Substitutions in a minibinder against an Anaerolineae nucleotidyltransferase domain-containing protein

The starting design was an 85-residue helical minibinder, modelled with its N-terminus and helices 1, 3 and 4 against a nucleotidyltransferase domain-containing protein from Anaerolineae. All structures and binding outcomes here were computed, not measured.

Target sequence: MTEQLTPSLSNEIVRRIRATAEPEKIILFGSQARGESTANSDLDLFIIINSDLPRYKRAVPFYQALAGLGKAKDIVVYTPAEVAEWQTASCSLVATVLREGQVLYENQS

Starting sequence: MRFLRRLLRLLKKQLKSNPEAKELAQTELEEIEELFEEVEKKSGSELDEKEIEAAEEIGEKFKEAVAKLEENGIEVSPELKAFVQ

The two are predicted to dock like this:
């Protein structure tokens, strides 16, 4: 049996992230994306956005924005250039997210 | 926090296989483990608050560990090195 993120929660996640900054793409990954989730599953989000921050600092504003959703969260933020760099490394998180993730939002520009 | 746990596993593997690396960065490793344990104990709004705090603190500790290893000529896994840049 697969379990999917509800449209209401998906829309709220996208709304909150976009209110913080305008990403190129938001991708759900992990057990939620694979349909293997349980009630206790983390919300695993991969956000593609240009940033001048060091990688380890980029997720903090998004953890703040997504507070109150009632789920443990795993938020990873890469720039488009970093995605291009890592997408062909078959064991990388980036390659896995691109292969198995579910796109929640994509900027049309 | 599974991405950060992935990075923790990479650091643990490096320290386990290299005694010089362990001596240099074991303190940061233990501090990161403690931060994960604190997050695991929380629920509801306390979890949200702890995730915000831990995300930054864990990142800073990874940066400190990588700096110590690199200053001493010890190569760090590319994924962990990239994370702290």
């Amino acid at each position: 049996m697969t379990e999917q993120l509800t449209p209401s929660l998906s829309n709220e996640i996208v709304r909150r992230i976009r209110a913080t900054a305008e990403p190129e793409k938001i991708i759900l990954f992990g057990s939620q994306a694979r349909g293997e989730s349980t009630a206790n599953s983390d919300l695993d989000l991969f956000i593609i956005i240009n940033s001048d921050l060091p990688r380890y600092k980029r997720a903090v504003p998004f953890y703040q924005a997504l507070a109150g959703l009632g789920k443990a969260k795993d938020i990873v933020v890469y720039t488009p250039a970093e995605v291009a760099e890592w997408q062909t490394a078959s064991c990388s998180l980036v390659a896995t997210v691109l292969r198995e993730g579910q796109v929640l939002y994509e900027n049309q520009s | 926090m599974r991405f950060l746990r992935r990075l923790l596993r990479l650091l643990k593997k490096q320290l386990k296989s290299n005694p010089e690396a362990k001596e240099l960065a074991q303190t940061e490793l233990e501090e990161i483990e403690e931060l994960f344990e604190e997050v695991e104990k929380k629920s509801g709004s306390e979890l949200d608050e702890k995730e915000i705090e831990a995300a930054e603190e864990i990142g800073e500790k990874f940066k400190e560990a990588v700096a110590k290893l690199e200053e001493n000529g010890i190569e760090v896994s590319p994924e962990l090195k990239a994370f702290v840049q």

Binder residues M1, R2 and F3 used their backbones to hydrogen bond with a target strand at K73 and D74, while R2 paired with the target's acidic D42 and D44. Binder helix 3 lay along target Y56, Y63 and Q64 and presented its own D48 and E51 to target K73. In helix 4, binder F83 rested against target R55 and Y56. Each trial modified the template, meaning the best design up to that point.

Trial 1 scored D48→Y with E51→D, and the predicted verdict was a large loss. Both original carboxylates had formed salt bridges with target K73, and the variant could not be placed reliably. Tyrosine removed a charge and aspartate shortened a reach, so disrupted pairing with that lysine was a plausible cause.

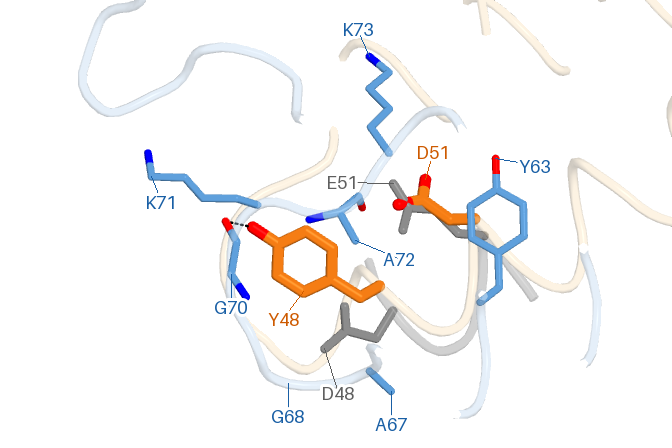
D48→Y and E51→D near target Y63, A67, G68 and K73, with old side chains gray, new ones orange and target residues blue. Throughout, dashed lines are the polar contacts of just the one model drawn; a bond that most other predictions lack is treated as absent in the text.

In trial 2, binding was evaluated for F3→K with R6→N, which were predicted to hurt it. Binder K3 kept the backbone hydrogen bond to target D74 but lost the ring's packing against target V76 and L93, a nonpolar patch probably ill suited to a charge. The shorter N6 gave up arginine's hydrogen bond to the target C91 backbone.

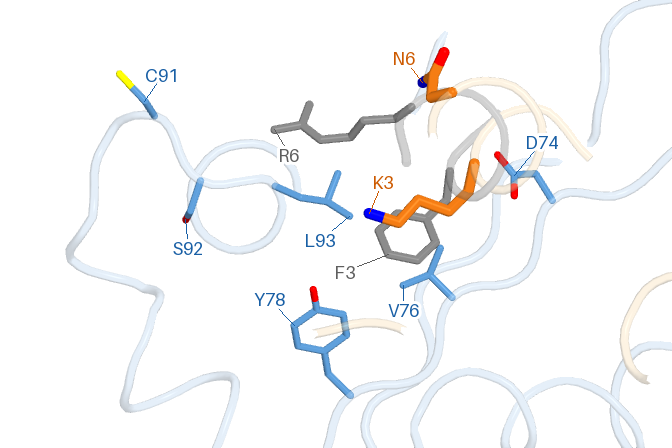
F3→K and R6→N beside target D74, V76, C91 and L93.

On the prediction for trial 3, R2→K with Q26→K would make binding stronger. Binder K2 reproduced arginine's salt bridges with target D42 and D44, while position 26, in helix 2, had no consistent target contact before or after. These contacts did not explain the gain. Both substitutions entered the template.

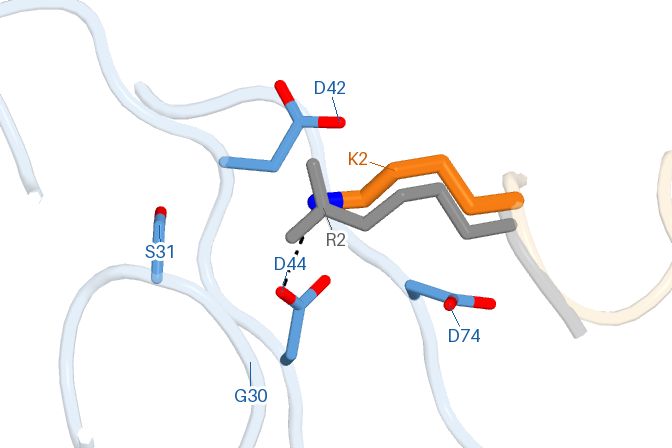
R2→K beside target D42, D44 and D74.

If tested, the trial 4 combination of K2→R, F3→L, L47→E and F83→I was expected to come out far behind the template. No dependable binding arrangement emerged. Because the starting design had accommodated arginine at position 2, suspicion fell on the other changes, which removed aromatic rings facing target V76, L93 and Y56 and put a charge where leucine had met target A72.

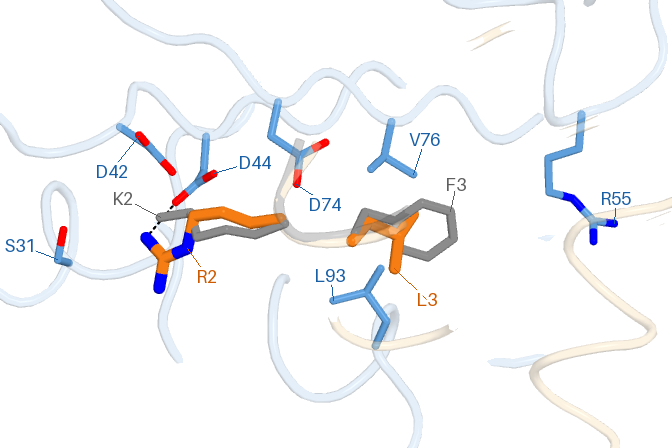
K2→R and F3→L with target D42, D44, V76 and L93.

Trial 5 scored D48→L with Q85→I, and the computed verdict was a large loss. The variant's position on the target was uncertain. Binder Q85 had only grazed target P54 and R55, so the likelier cause lay at position 48, where leucine could not reproduce aspartate's salt bridge with target K73.

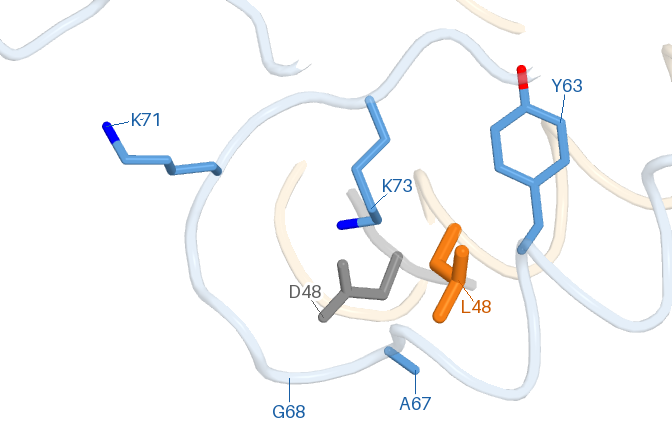
D48→L near target A67, G68 and K73.

Trial 6 evaluated M1→Y, E51→M, F83→M and V84→Y, which together hurt predicted binding severely. No trustworthy complex was obtained. The substitutions removed the binder E51 charge facing target K73 and the F83 ring facing target Y56, and added bulk at both ends of the chain. Their effects could not be separated.

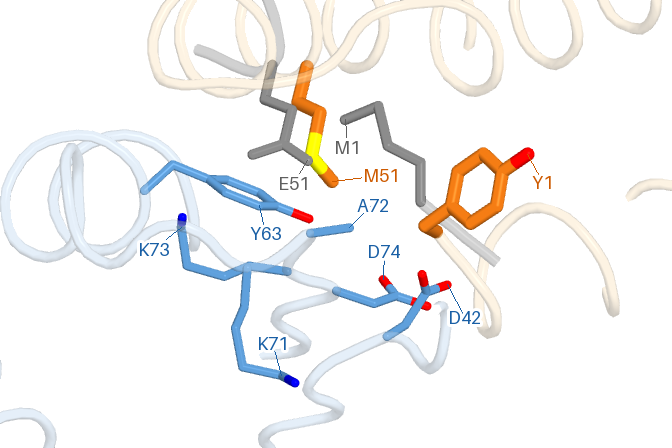
E51→M and M1→Y around target Y63, K73 and D74.

As predicted in trial 7, K2→E, F3→Y, R6→L and E51→R would make binding much weaker. The variant had no reliable placement, but the template's contacts suggested electrostatic repulsion. Binder E2 would have faced the acidic target D42 and D44, and binder R51 the basic target K73.

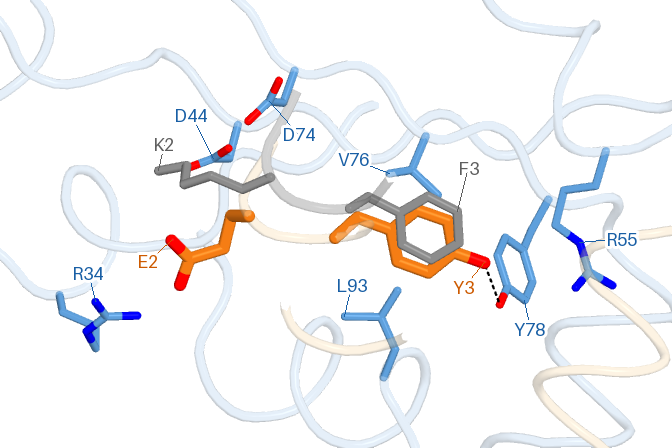
F3→Y and K2→E near target D44, D74, V76 and L93.

If tested, F3→Y with K63→H, from trial 8, was expected to finish ahead of the template. Binder Y3 preserved the aromatic packing against target V76 and L93 and the backbone bond to target D74. In helix 3, H63 still lay against target Y56 and added a hydrogen bond to it. Either change could have supplied the gain, and both were carried forward. Tyrosine at position 3 was thus unlikely to have caused the previous trial's loss by itself.

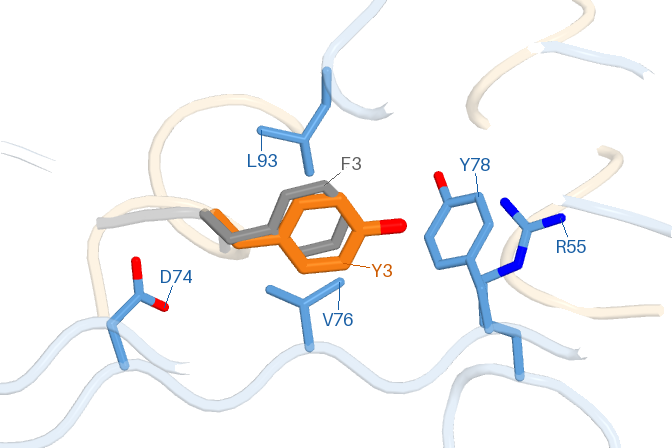
F3→Y beside target D74, V76, Y78 and L93.

Trial 9 scored E33→D, K42→A, I52→V and A55→D, and the predicted verdict was a gain. Binder positions 33 and 42 made no lasting target contact, and the smaller V52 retained isoleucine's packing against target Y63 and Q64. Binder D55 reached target V60 as well as Y63, perhaps filling the interface more fully than alanine. Elsewhere, binder E51 gained packing against target K73, while binder H63 lost its hydrogen bond to target Y56. No single substitution could be credited, and all four joined the template.

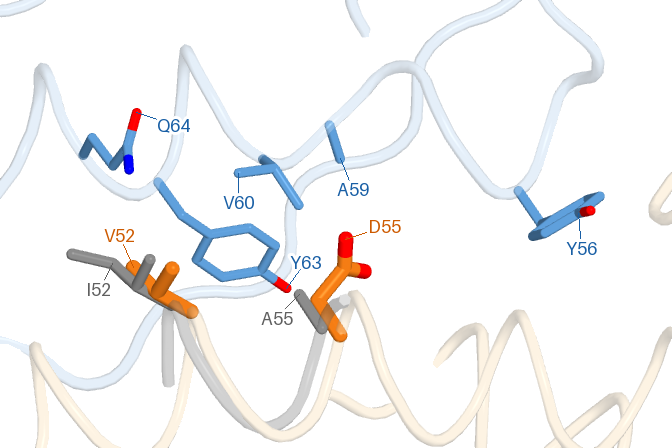
I52→V and A55→D facing target V60, Y63 and Q64.

Binding was evaluated in trial 10 for L47→Y with D55→I, which were predicted to hurt it greatly. Binder Y47 only brushed target A72, against which leucine had packed, and I55 kept target Y63 but lost V60. Binder V84 also lost its packing with target Y56. Larger side chains had produced less contact, suggesting a mismatch in shape.

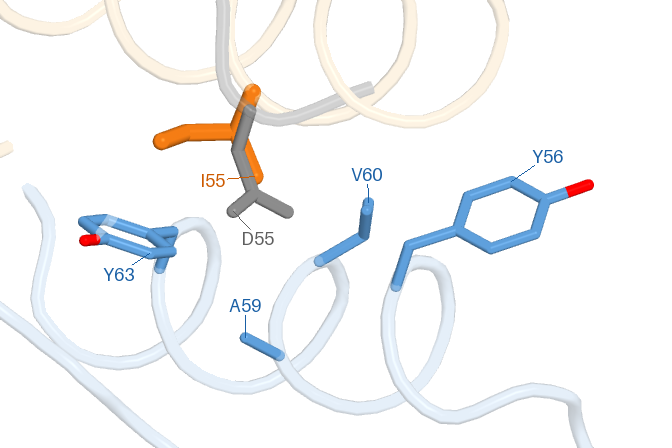
D55→I facing target A59, V60 and Y63.

On the trial 11 prediction, Y3→L, D48→S, D55→E and F83→H would weaken binding substantially. Binder L3 no longer packed against target V76 and L93, and H83 held target Y56 but not R55. Binder S48 kept its contacts with target A67 and G68 but lacked the salt bridge to K73, and binder M1 shifted its backbone bond from target K73 to D74. The longer E55 added contact with target A59, which evidently did not compensate.

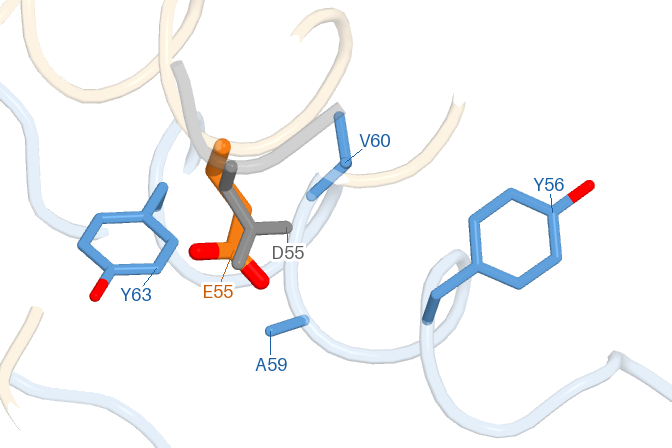
D55→E beside target A59, V60 and Y63.

If tested, D55→A with H63→I, from trial 12, was expected to fall far behind the template. Binder A55 lost contact with target V60, while I63 still touched target Y56. Binder F83 and V84 lost packing against target R55 and Y56, respectively, although new contacts included a salt bridge from binder E56 to target K57. The result was consistent with a useful role for D55, but the change at position 63 prevented a firm assignment.

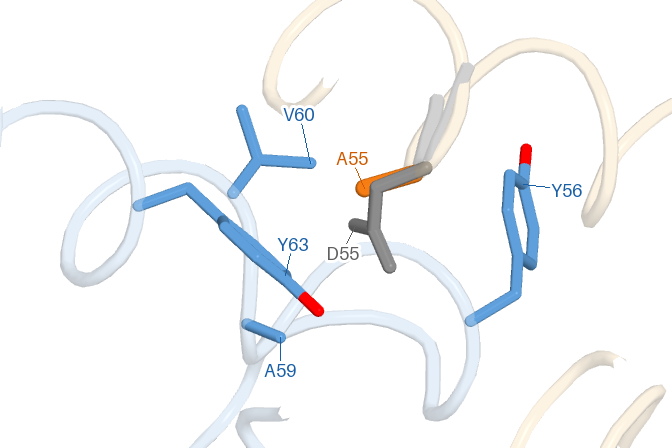
D55→A near target A59, V60 and Y63.

Trial 13 scored Y3→D, R6→F, E60→Q and F83→I, with a large loss as the computed verdict. Binder D3 kept touching target V76 and L93 and gained a salt bridge with target R55 and a hydrogen bond to target Y78. However, binder F6 lost the bond to target C91, Q60 only skimmed target Y56, and I83 lost both its packing against target R55 and its backbone bond with Y56. New polar contacts at one position were therefore a poor guide to the whole interface.

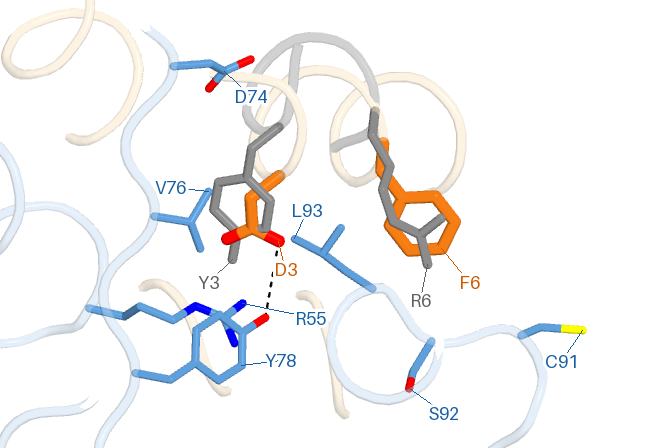
Y3→D and R6→F among target R55, V76, Y78, C91 and L93.

Trial 14 evaluated R6→Y with H63→E, which hurt modelled binding. Binder Y6 did not replace arginine's bond to the target C91 backbone. Binder E63 stayed against target Y56, but the neighbouring binder E60 lost its packing there, possibly because two carboxylates a helical turn apart repelled each other.

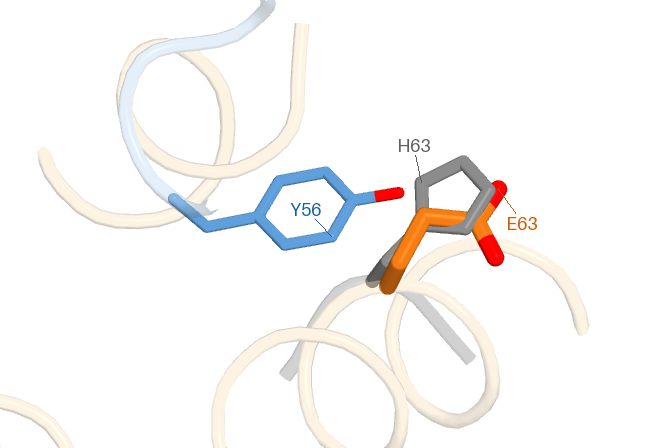
H63→E beside target Y56.

According to the trial 15 prediction, R6→E with G59→L would make binding far weaker. The variant yielded no convincing arrangement on the target. Glutamate could not donate the hydrogen bond that arginine had made to target C91, and leucine may have crowded target Y56, which binder G59 had just touched.

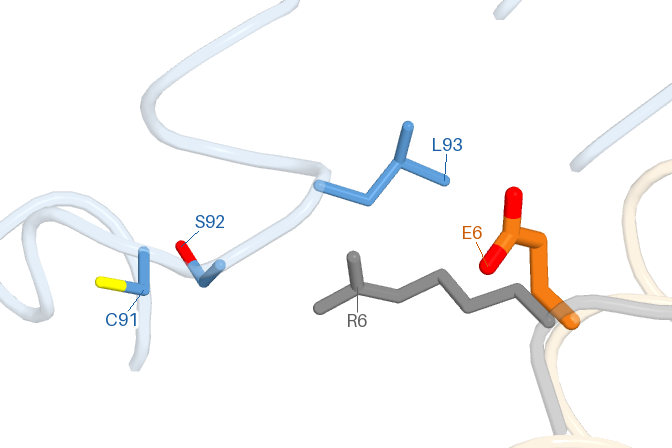
R6→E near target C91, S92 and L93, with the variant overlaid on the template's pose.

If tested, K2→I with E56→F, from trial 16, was expected to trail the template. Binder I2 kept its backbone bond to target D74 but lost the packing against target D42 and the salt bridge with D44, consistent with this acidic site preferring a positive charge. Binder F56 made only marginal contact with target V60, and the backbone bond between binder M1 and target K73 disappeared.

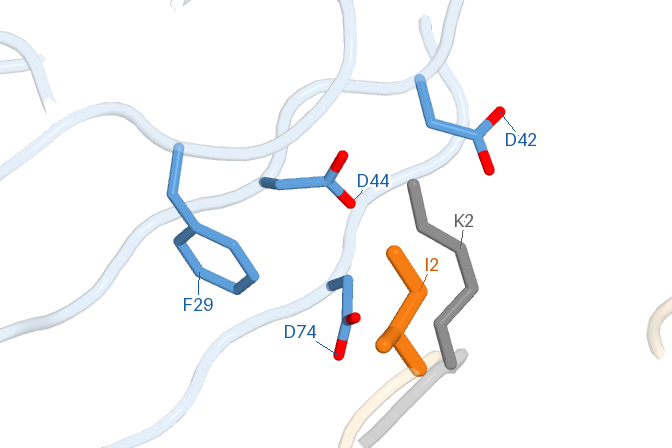
K2→I beside target D42, D44 and D74.

Trial 17 scored R6→K with E79→L, and the predicted verdict was a loss. Despite keeping the charge, binder K6 made no stable target contact, suggesting that the bond to target C91 depended on arginine's longer reach and guanidinium group. Position 79 remained at the fringe near target R55 and Y78, while binder V84 lost its packing against target Y56.

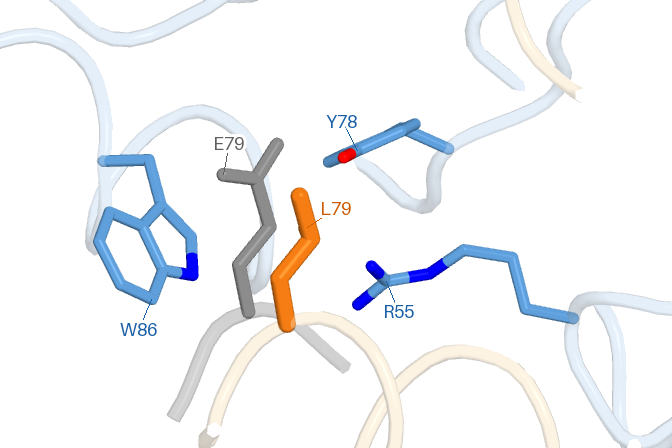
E79→L near target R55, Y78 and W86.

In trial 18, binding was evaluated for M1→K with V84→Y, which were predicted to hurt it severely. The backbone of binder K1 bonded to target D74 instead of K73. Binder Y84 still packed against target Y56, but the adjacent F83 lost its backbone bond to that residue. Disturbed backbone pairing at both ends may have outweighed a new hydrogen bond from binder Y3 to target Y78.

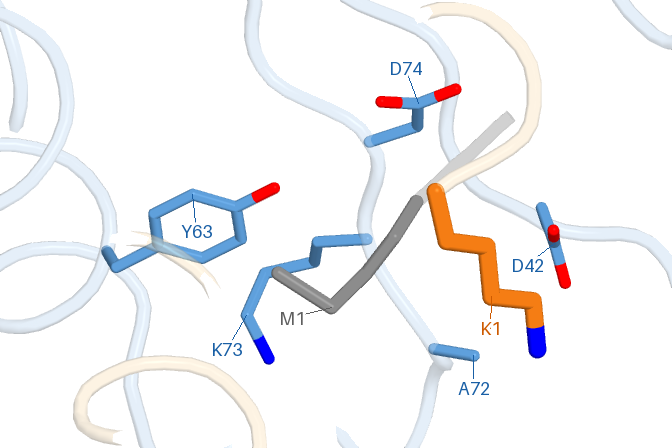
M1→K near target Y63, K73 and D74.

On the prediction for trial 19, M1→K, V52→L, E79→W and A82→Q would make binding much weaker. The complex was too uncertain for its contacts to identify a cause. Binder K1 would have brought positive charge near target K73, while the other substitutions added bulk near target Y63 and R55.

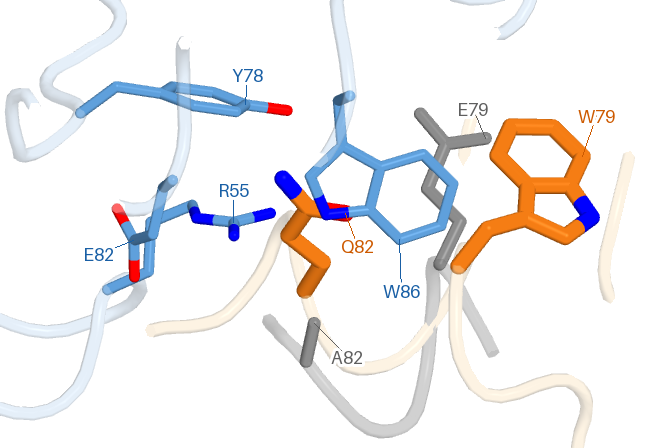
A82→Q and E79→W near target R55, Y78 and W86, with the variant overlaid on the template's pose.

The best design overall came from trial 9 and was predicted to bind far better than the starting design, with a confidently modelled interface. It carried R2→K, F3→Y, Q26→K, E33→D, K42→A, I52→V, A55→D and K63→H.

Final sequence: MKYLRRLLRLLKKQLKSNPEAKELAKTELEEIDELFEEVEKASGSELDEKEVEADEEIGEKFHEAVAKLEENGIEVSPELKAFVQ

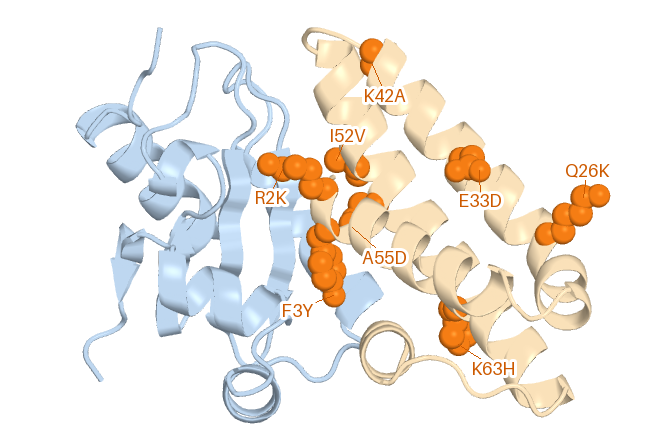
The final complex, with the target pale blue, the binder pale orange and side chains that differ from the start shown as orange spheres.

Because every trial combined substitutions, preferences at single positions remained inferences. At the binder's N-terminus, the predictions favored backbone pairing of M1 with target K73, a positive residue at position 2 for target D42 and D44, an aromatic ring at position 3 for target V76 and L93, and arginine at position 6 for the target C91 backbone. Along helix 3, they favored L47 against target A72, the carboxylates D48 and E51 around target K73, and the compact V52 and D55 against the target surface formed by V60, Y63 and Q64. Around target Y56, they favored binder E60, H63, V84 and the aromatic F83 with its backbone bond intact. They disfavored combinations that removed or reversed the paired charges, replaced R6, put nonaromatic side chains at positions 3 or 83, or added bulk at positions 47, 55, 59 or 84.